# Substitutions in a minibinder against a Bdellovibrio TetR-family protein

The target is a TetR family transcriptional regulator C-terminal domain-containing protein from Bdellovibrio, and the sequence shown may represent a single domain. The site lies mostly on helices and mixes hydrophobic and charged side chains.

Target sequence: MEKMNTAKVSELNGLQGIFGFLRLISKSVDSKRLGEHLRWLGTEAEDPKVRKKVASYFAETRRIFYRLTQEAIANRELKAGLDAEDLAMTLEALVQGSIFQFGFLNEKNIERHLTNRISSVLQPYLITRPAITTK

Starting 64-residue minibinder: METVEQLLERAREKAKEEGYSPRQIKGLENIFNKDPEFLRELMAFADAKNAPLIATFILAFAEN

The predicted pose of the binder on its target:
Amino acid sequence: MEKMNTAKVSELNGLQGIFGFLRLISKSVDSKRLGEHLRWLGTEAEDPKVRKKVASYFAETRRIFYRLTQEAIANRELKAGLDAEDLAMTLEALVQGSIFQFGFLNEKNIERHLTNRISSVLQPYLITRPAITTK
Amino acid sequence: METVEQLLERAREKAKEEGYSPRQIKGLENIFNKDPEFLRELMAFADAKNAPLIATFILAFAEN
């Protein structure tokens, strides 16, 4: 019940920031138009201007995940010694792959889908402390 | 606190600076008009993280 239902995504950092960012990404995916998005990628990706803008989007998404991952490590939410850059690349790739698969799956909630995928990948790296409150 | 109209104007200017076409910017405005809370969250995130309009990937390229 201690959910941050009034907290703004912009105020979140670290691990909470990663999931807040997923919420923003989820809102940018129109499930009714996802097929149009995927067809566009298949037909327009050879245009150099489109490729450059897509590459820039991937780079900026990685930068945001990198920053949030570094914060999560500094906050002791993720194990020390992780390669934050490699993890950020993995998270970004997983998000893109999950969105692509969502367009072919009979899933009803993109945010839950992304959250489940990212949670699964992060689980081995979470710091679990004895007698720590959950949630 | 910024009004929805003020946020739309800032979002338009930011998208223009980021190289979105007029058609893409109009598409973004249509989406923001349908969901002003999303616009507010997105702009606050961009300001706080010094980030581009990250959540516009699908929307911006759907107009190409």
């Amino acid at each position: 019940m201690e959910k941050m239902n009034t907290a703004k995504v912009s105020e979140l950092n670290g691990l909470q920031g990663i999931f807040g960012f997923l919420r923003l990404i989820s809102k940018s995916v129109d499930s009714k138009r996802l097929g149009e998005h995927l067809r566009w990628l298949g037909t327009e990706a050879e245009d150099p201007k489109v490729r450059k803008k897509v590459a820039s989007y991937f780079a900026e998404t990685r930068r945001i995940f990198y920053r949030l991952t570094q914060e999560a490590i500094a906050n002791r939410e993720l194990k020390a010694g992780l390669d934050a850059e490699d993890l950020a690349m993995t998270l970004e790739a997983l998000v893109q792959g999950s969105i692509f698969q969502f367009g072919f799956l009979n899933e009803k909630n993109i945010e839950r889908h992304l959250t489940n995928r990212i949670s699964s990948v992060l689980q081995p790296y979470l710091i679990t402390r004895p007698a720590i409150t959950t949630k | 606190m910024e009004t929805v109209e003020q946020l739309l104007e800032r979002a338009r200017e930011k998208a223009k600076e980021e190289g979105y076409s007029p058609r893409q910017i109009k598409g973004l405005e249509n989406i923001f008009n349908k969901d002003p809370e999303f616009l507010r969250e997105l702009m606050a995130f961009a300001d706080a993280k010094n980030a581009p309009l990250i959540a516009t990937f699908i929307l911006a390229f759907a107009e190409n």

All structures and binding effects described here were computed, and only experiments could confirm them.

At the start, the binder's third helix lay against target Phe21, Leu24 and Lys27, while the following loop and fourth helix reached target Glu60 and Tyr57. Each mutant was built on, and compared with, the best design so far, called the template.

## Thr56→Phe

Thr56→Phe, in the binder's loop, was predicted to stabilize the complex. Threonine had made no lasting contact, whereas phenylalanine rested against target Phe21 and Leu24 and formed a backbone hydrogen bond to target Ser28. The ring probably helped by covering hydrophobic surface, although the binder also shifted and other contacts changed. This mutant became the template.

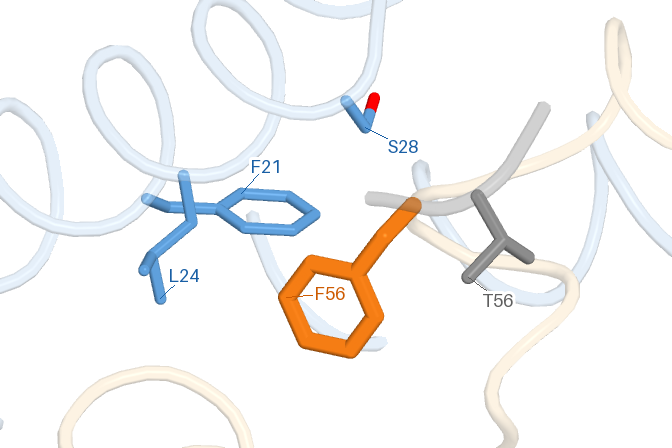
Thr56→Phe near target Phe21, Leu24 and Ser28, with the old binder overlaid on the new pose, the old side chain gray, the new one orange and target residues blue. Here and below, any dashes link polar atoms that lie close in one sampled model; the description keeps to bonds found in a majority of the models.

## Glu41→Ile

With Glu41→Ile in the third helix, predicted affinity decreased. A salt bridge to target Arg23 gave way to contact with target Leu24, and binder Lys49 lost its hydrogen bond to target Asn13. A branched hydrophobic side chain may suit this charged edge less well than a polar one. The template was unchanged.

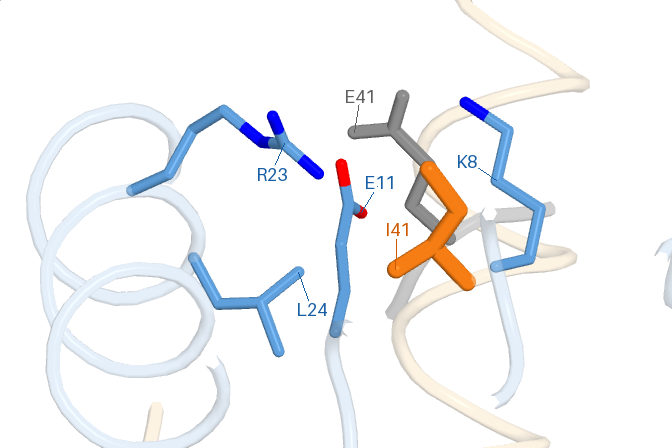
Glu41→Ile with target Lys8, Glu11, Arg23 and Leu24.

## Asp35→Tyr and Ala55→Ser

Together, the loop substitutions Asp35→Tyr and Ala55→Ser were predicted to destabilize the complex greatly. Binder Asp35 had formed a salt bridge with target Lys27, and binder Ala55 had lain just within reach of target Tyr57, Thr61 and Ile64. The mutant could not be placed reliably, so neither substitution could be singled out, and both were dropped.

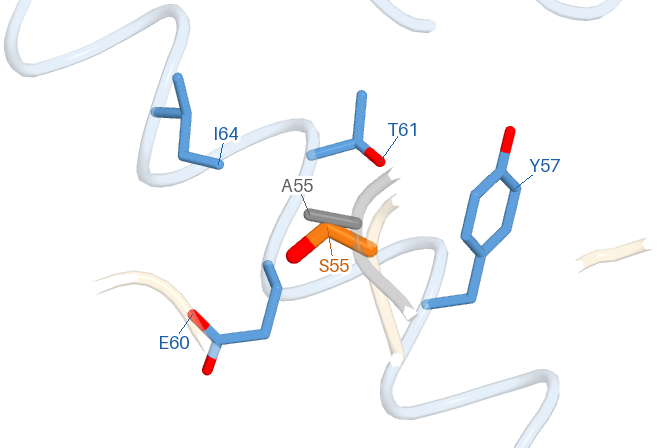
Ala55→Ser with target Tyr57, Glu60, Thr61 and Ile64.

## Glu41→Lys

Predicted affinity fell sharply with Glu41→Lys. The glutamate had paired with target Arg23, and the mutant had no dependable binding position. Reversing the charge beside target Arg23 and Lys27 probably turned attraction into repulsion. Glutamate stayed.

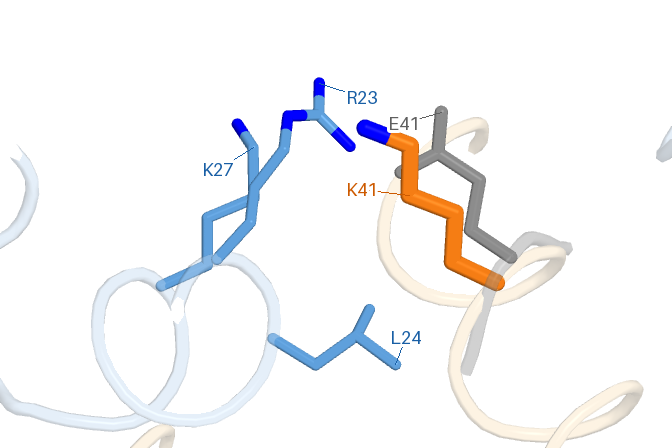
Glu41→Lys overlaid on the earlier pose, with target Arg23, Leu24 and Lys27.

## Phe45→Ile

Phe45→Ile, in the third helix, was predicted to be strongly destabilizing. The ring had nestled among target Leu12, Phe21, Leu24 and Ile64, and without it the binder's placement became uncertain. Isoleucine is also hydrophobic, but it is shorter and branches near the backbone, so it probably could not fill the same space. The template kept phenylalanine.

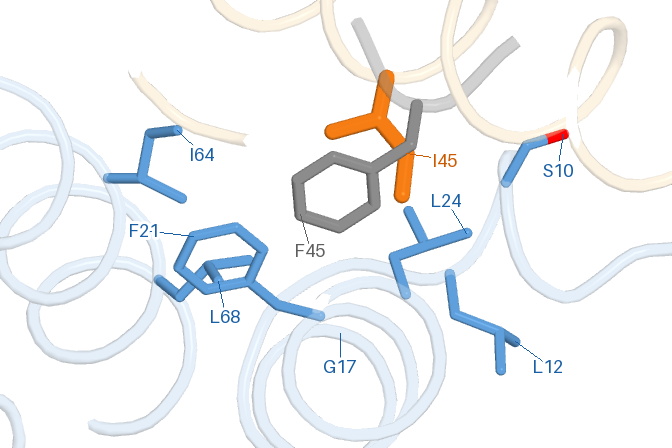
Phe45→Ile with target Leu12, Phe21, Leu24, Ile64 and Leu68.

## Glu41→Trp and Ala51→Glu

Combining Glu41→Trp with Ala51→Glu caused a large decrease in predicted affinity. In the template, binder Glu41 had bridged to target Arg23, and Ala51, in the binder's loop, had touched target Ile64. No trustworthy arrangement emerged for the mutant. Either a bulky ring at a charged edge or a charge against hydrophobic surface could have been responsible. Neither was retained.

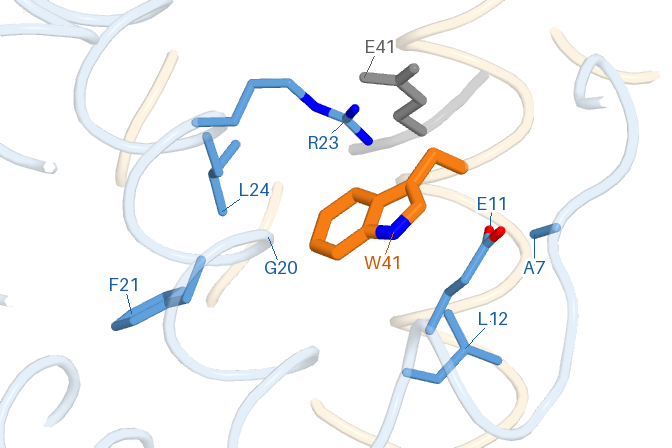
Glu41→Trp with target Glu11, Phe21, Arg23 and Leu24.

## Ile54→Lys

The loop substitution Ile54→Lys increased predicted affinity. Isoleucine had leaned on target Lys53 and Tyr57, while lysine lay along target Tyr57 and Glu60. A polar side chain may suit these surroundings better, though no salt bridge appeared. The binder also shifted, bringing its Ala55 against target Glu60 and separating its Asp35 from target Lys27. This mutant became the template.

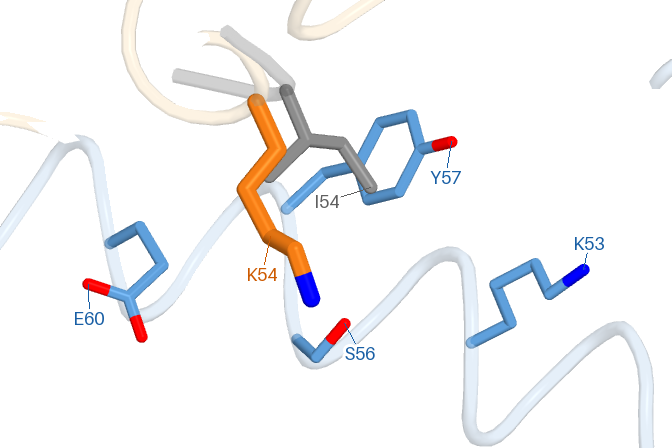
Ile54→Lys with target Lys53, Ser56, Tyr57 and Glu60.

## Phe56→His

Phe56→His was predicted to destabilize the complex severely. Histidine kept the contacts with target Phe21 and Leu24 and the backbone hydrogen bond to target Ser28, so lost partners did not explain the result. Its smaller, polar ring may pay more to shed water against this hydrophobic patch. Phenylalanine remained.

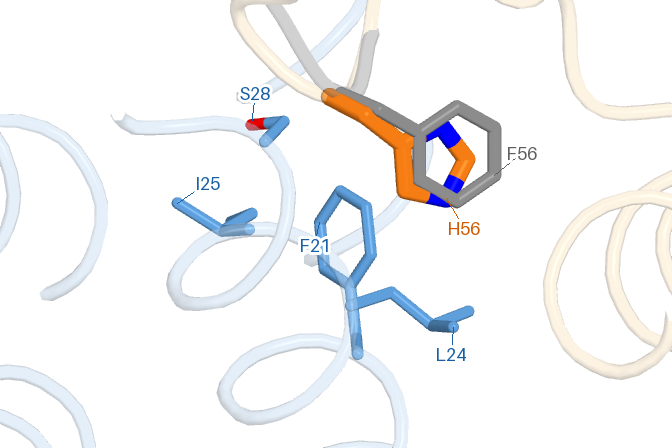
Phe56→His with target Phe21, Leu24, Ile25 and Ser28.

## Phe57→Pro and Ile58→Tyr

Predicted affinity rose when Phe57→Pro and Ile58→Tyr were made together at the start of the fourth helix. Binder Phe57 had touched target Ser28, whereas proline met target Tyr57 and Phe58. Binder Ile58 had only grazed the surface, but tyrosine reached target Val29, Leu34 and Ile99 and hydrogen-bonded to target Gln96.

Binder Phe56 also gained contact with target Ile25. Proline often fits a helix's first turn, and tyrosine offers both a hydrophobic ring and a polar tip, so either could have contributed. Both entered the template.

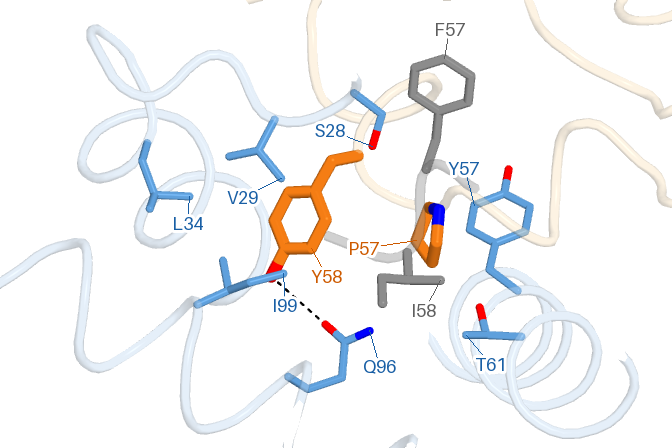
Phe57→Pro and Ile58→Tyr with target Val29, Leu34, Tyr57, Gln96 and Ile99, with the old binder overlaid on the new pose.

## Pro57→Arg and Phe61→Leu

The pair Pro57→Arg and Phe61→Leu was predicted to destabilize the complex. Arginine kept proline's contact with target Phe58, lost target Tyr57, and added a salt bridge to target Glu92 and a hydrogen bond to target Gln96. Binder Phe61 had engaged target His37, Leu41, Val54 and Tyr57, while leucine reached only target Trp40. The new polar bonds apparently did not make up for the lost packing, and the template stood.

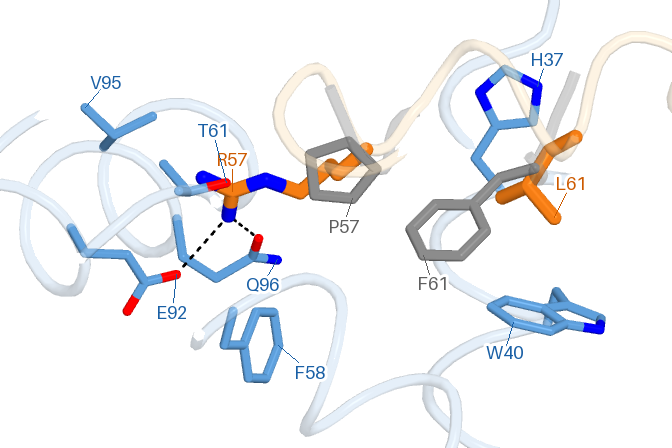
Pro57→Arg and Phe61→Leu with target His37, Trp40, Phe58, Glu92 and Gln96.

## Pro52→Asp and Ala60→Phe

Pro52→Asp with Ala60→Phe left predicted affinity essentially unchanged. Like proline, aspartate touched target Glu60, but it added both a backbone hydrogen bond and a nearby like charge. Binder Ala60 had contacted target Tyr57, whereas phenylalanine found no consistent partner. Gains and losses may have cancelled, and neither substitution was adopted.

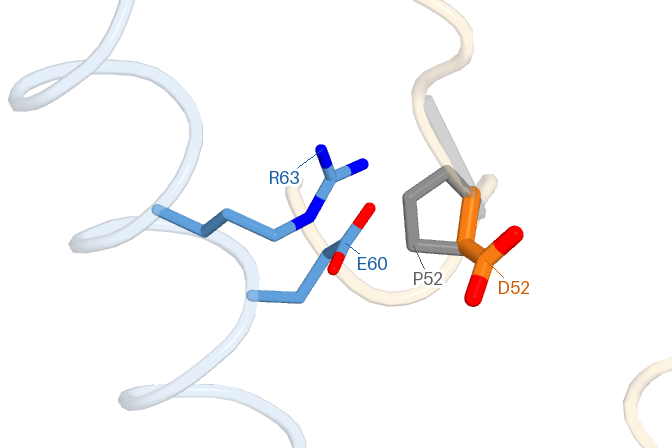
Pro52→Asp with target Glu60 and Arg63.

## Glu41→Gln

Glu41→Gln was predicted to be about neutral. In this template the glutamate paired with target Lys27, while glutamine merely brushed target Val9 and Leu24. The salt bridge therefore seemed dispensable here. Read alongside the isoleucine and lysine mutants, this suggested that the position favored a polar side chain without positive charge. Glutamate was kept.

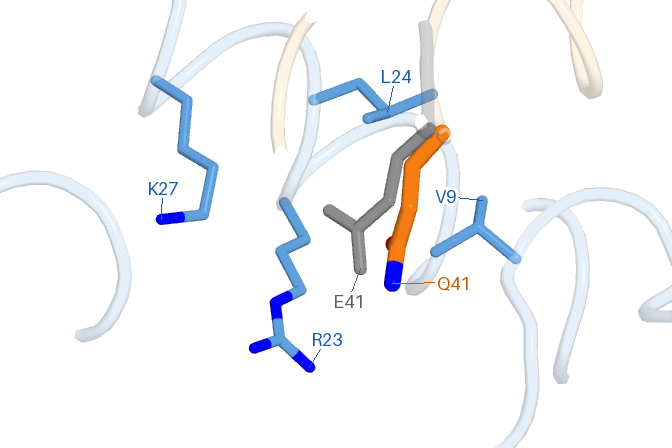
Glu41→Gln with target Val9, Arg23, Leu24 and Lys27.

## Ala46→Leu and Asn64→Ser

Ala46→Leu in the third helix and Asn64→Ser at the C-terminus were jointly predicted to stabilize the complex. Asparagine had skimmed target Arg33 and Glu36, and neither the old alanine nor the two new residues held a persistent target contact. The contacts offered no explanation, though an effect on the binder's own fold was possible. This mutant became the template.

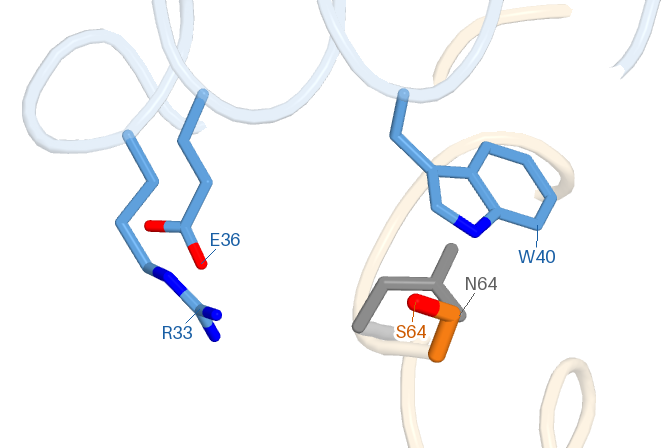
Asn64→Ser with target Arg33, Glu36 and Trp40.

## Lys54→Ser

Predicted affinity hardly moved with Lys54→Ser. Serine still touched target Tyr57 but no longer reached target Glu60. Lysine's earlier advantage over isoleucine thus may have owed more to polarity than to its charge or length. The template retained lysine.

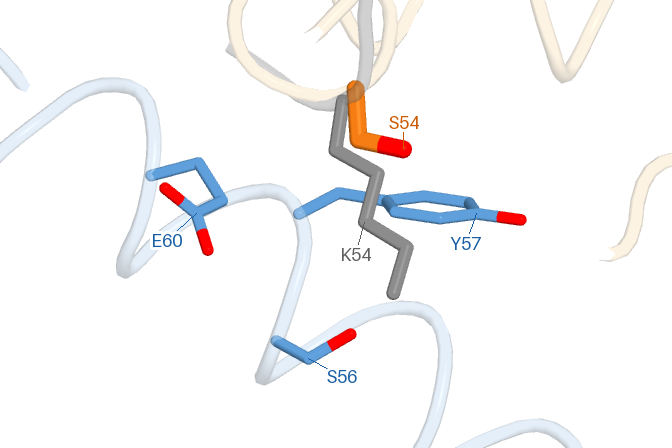
Lys54→Ser with target Ser56, Tyr57 and Glu60.

## Gln24→Tyr and Glu63→Gln

Gln24→Tyr in the second helix, together with Glu63→Gln near the C-terminus, decreased predicted affinity. The original residues had made glancing contact with target Tyr57 and Arg33, respectively, and their replacements made none that lasted. Binder Lys54 also lost touch with target Glu60. These small changes did not clearly account for the result, and both substitutions were discarded.

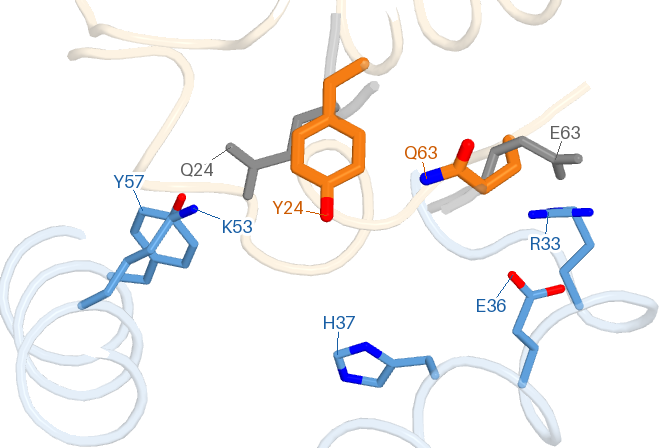
Gln24→Tyr and Glu63→Gln with target Arg33, Glu36, His37, Lys53 and Tyr57.

## Pro52→Tyr and Ala55→Ser

A steep drop in predicted affinity followed Pro52→Tyr with Ala55→Ser. Both original residues had rested on target Glu60, and the alanine's backbone had hydrogen-bonded to target Thr61. The mutant bound in a different pose, with tyrosine against target His37, Val54 and Tyr57, and serine only loosely near target Trp40 and Lys53. Ala55→Ser had now appeared in two poorly scoring pairs but never alone, so its role remained uncertain. The template was kept.

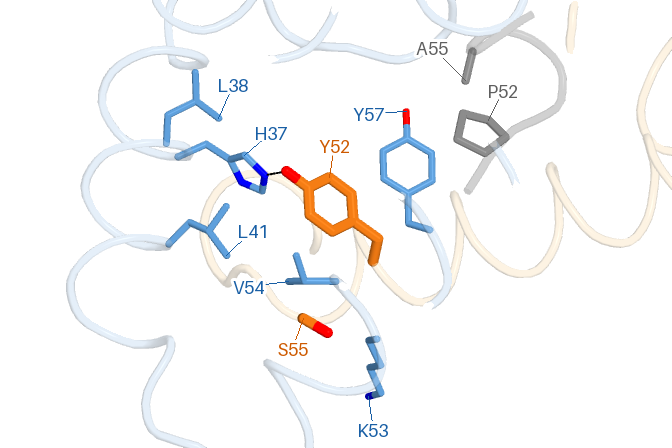
Pro52→Tyr and Ala55→Ser with target His37, Lys53, Val54 and Tyr57, with the old binder overlaid on the new pose.

## Phe56→Tyr and Tyr58→Phe

Phe56→Tyr and Tyr58→Phe, which moved a hydroxyl from one ring to the other, were predicted to destabilize the complex substantially. Binder Tyr56 hydrogen-bonded to target Ser28 and the backbone of target Leu24 and Ile25, but lost contact with target Phe21. Binder Phe58 stayed against target Leu34 and Ile99, but gave up target Val29 and the hydrogen bond to target Gln96. Burying the first hydroxyl or removing the second could have been costly. Neither change was carried forward.

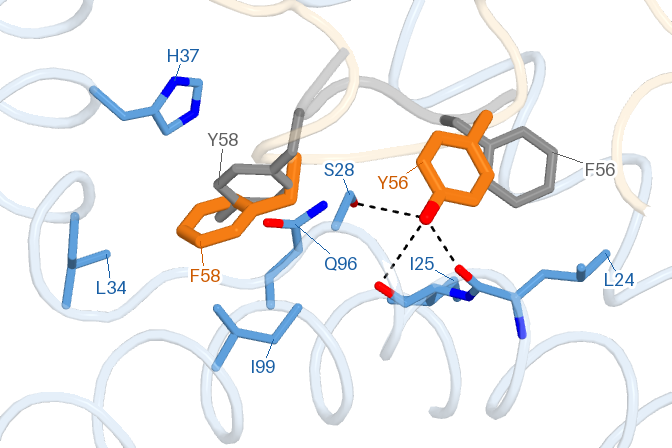
Phe56→Tyr and Tyr58→Phe with target Leu24, Ile25, Ser28, Leu34, Gln96 and Ile99.

## Phe45→Pro

With Phe45→Pro, predicted affinity decreased markedly. Phenylalanine had touched target Val9, Ser10, Phe21, Leu24 and Ile64, whereas proline held no contact, and binder Ala48 and Phe61 each lost a partner. Like isoleucine, proline probably left the ring's space unfilled, and it may also have distorted the helix. The substitution was rejected.

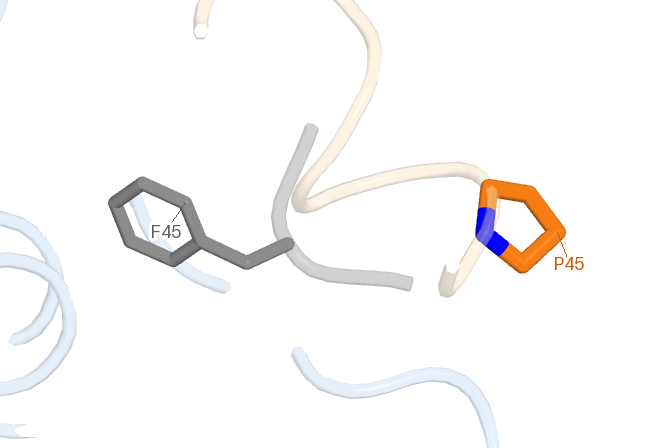
Phe45→Pro with the old binder overlaid on the new pose and no target residue near enough to draw.

## The resulting design

The best design carried Ala46→Leu, Ile54→Lys, Thr56→Phe, Phe57→Pro, Ile58→Tyr and Asn64→Ser. Its predicted affinity was far higher than that of the starting binder, and its interface was modelled with confidence.

Final sequence: METVEQLLERAREKAKEEGYSPRQIKGLENIFNKDPEFLRELMAFLDAKNAPLKAFPYLAFAES

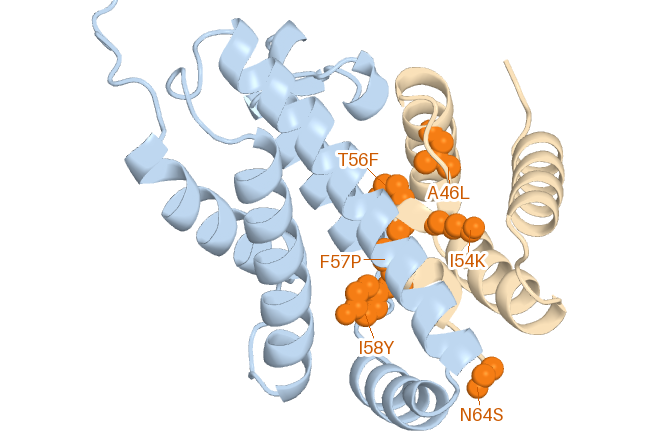
The final complex, with the target pale blue, the binder pale orange and side chains that differ from the start shown as orange spheres.

## What the target wants from a binder

The predictions favored phenylalanine at binder positions 45 and 56, both against the hydrophobic patch around target Phe21 and Leu24. Isoleucine or proline at 45 and histidine at 56 were strongly disfavored.

In the fourth helix, they favored binder Pro57 against target Tyr57 and Phe58, and binder Tyr58 among target Val29, Leu34 and Ile99, with its hydroxyl available to target Gln96. Binder Phe61 covered target Leu41, Val54 and Tyr57. These three positions were changed only in pairs, so their individual contributions remained unresolved.

At the edges, the predictions favored polar side chains: glutamate or glutamine at binder position 41, beside target Arg23 and Lys27, and lysine or serine at binder position 54. They argued against isoleucine at either position and especially against lysine at 41. More tentatively, they supported keeping binder Ala55 beside target Glu60, and they warned against trading hydrophobic packing for extra polar bonds.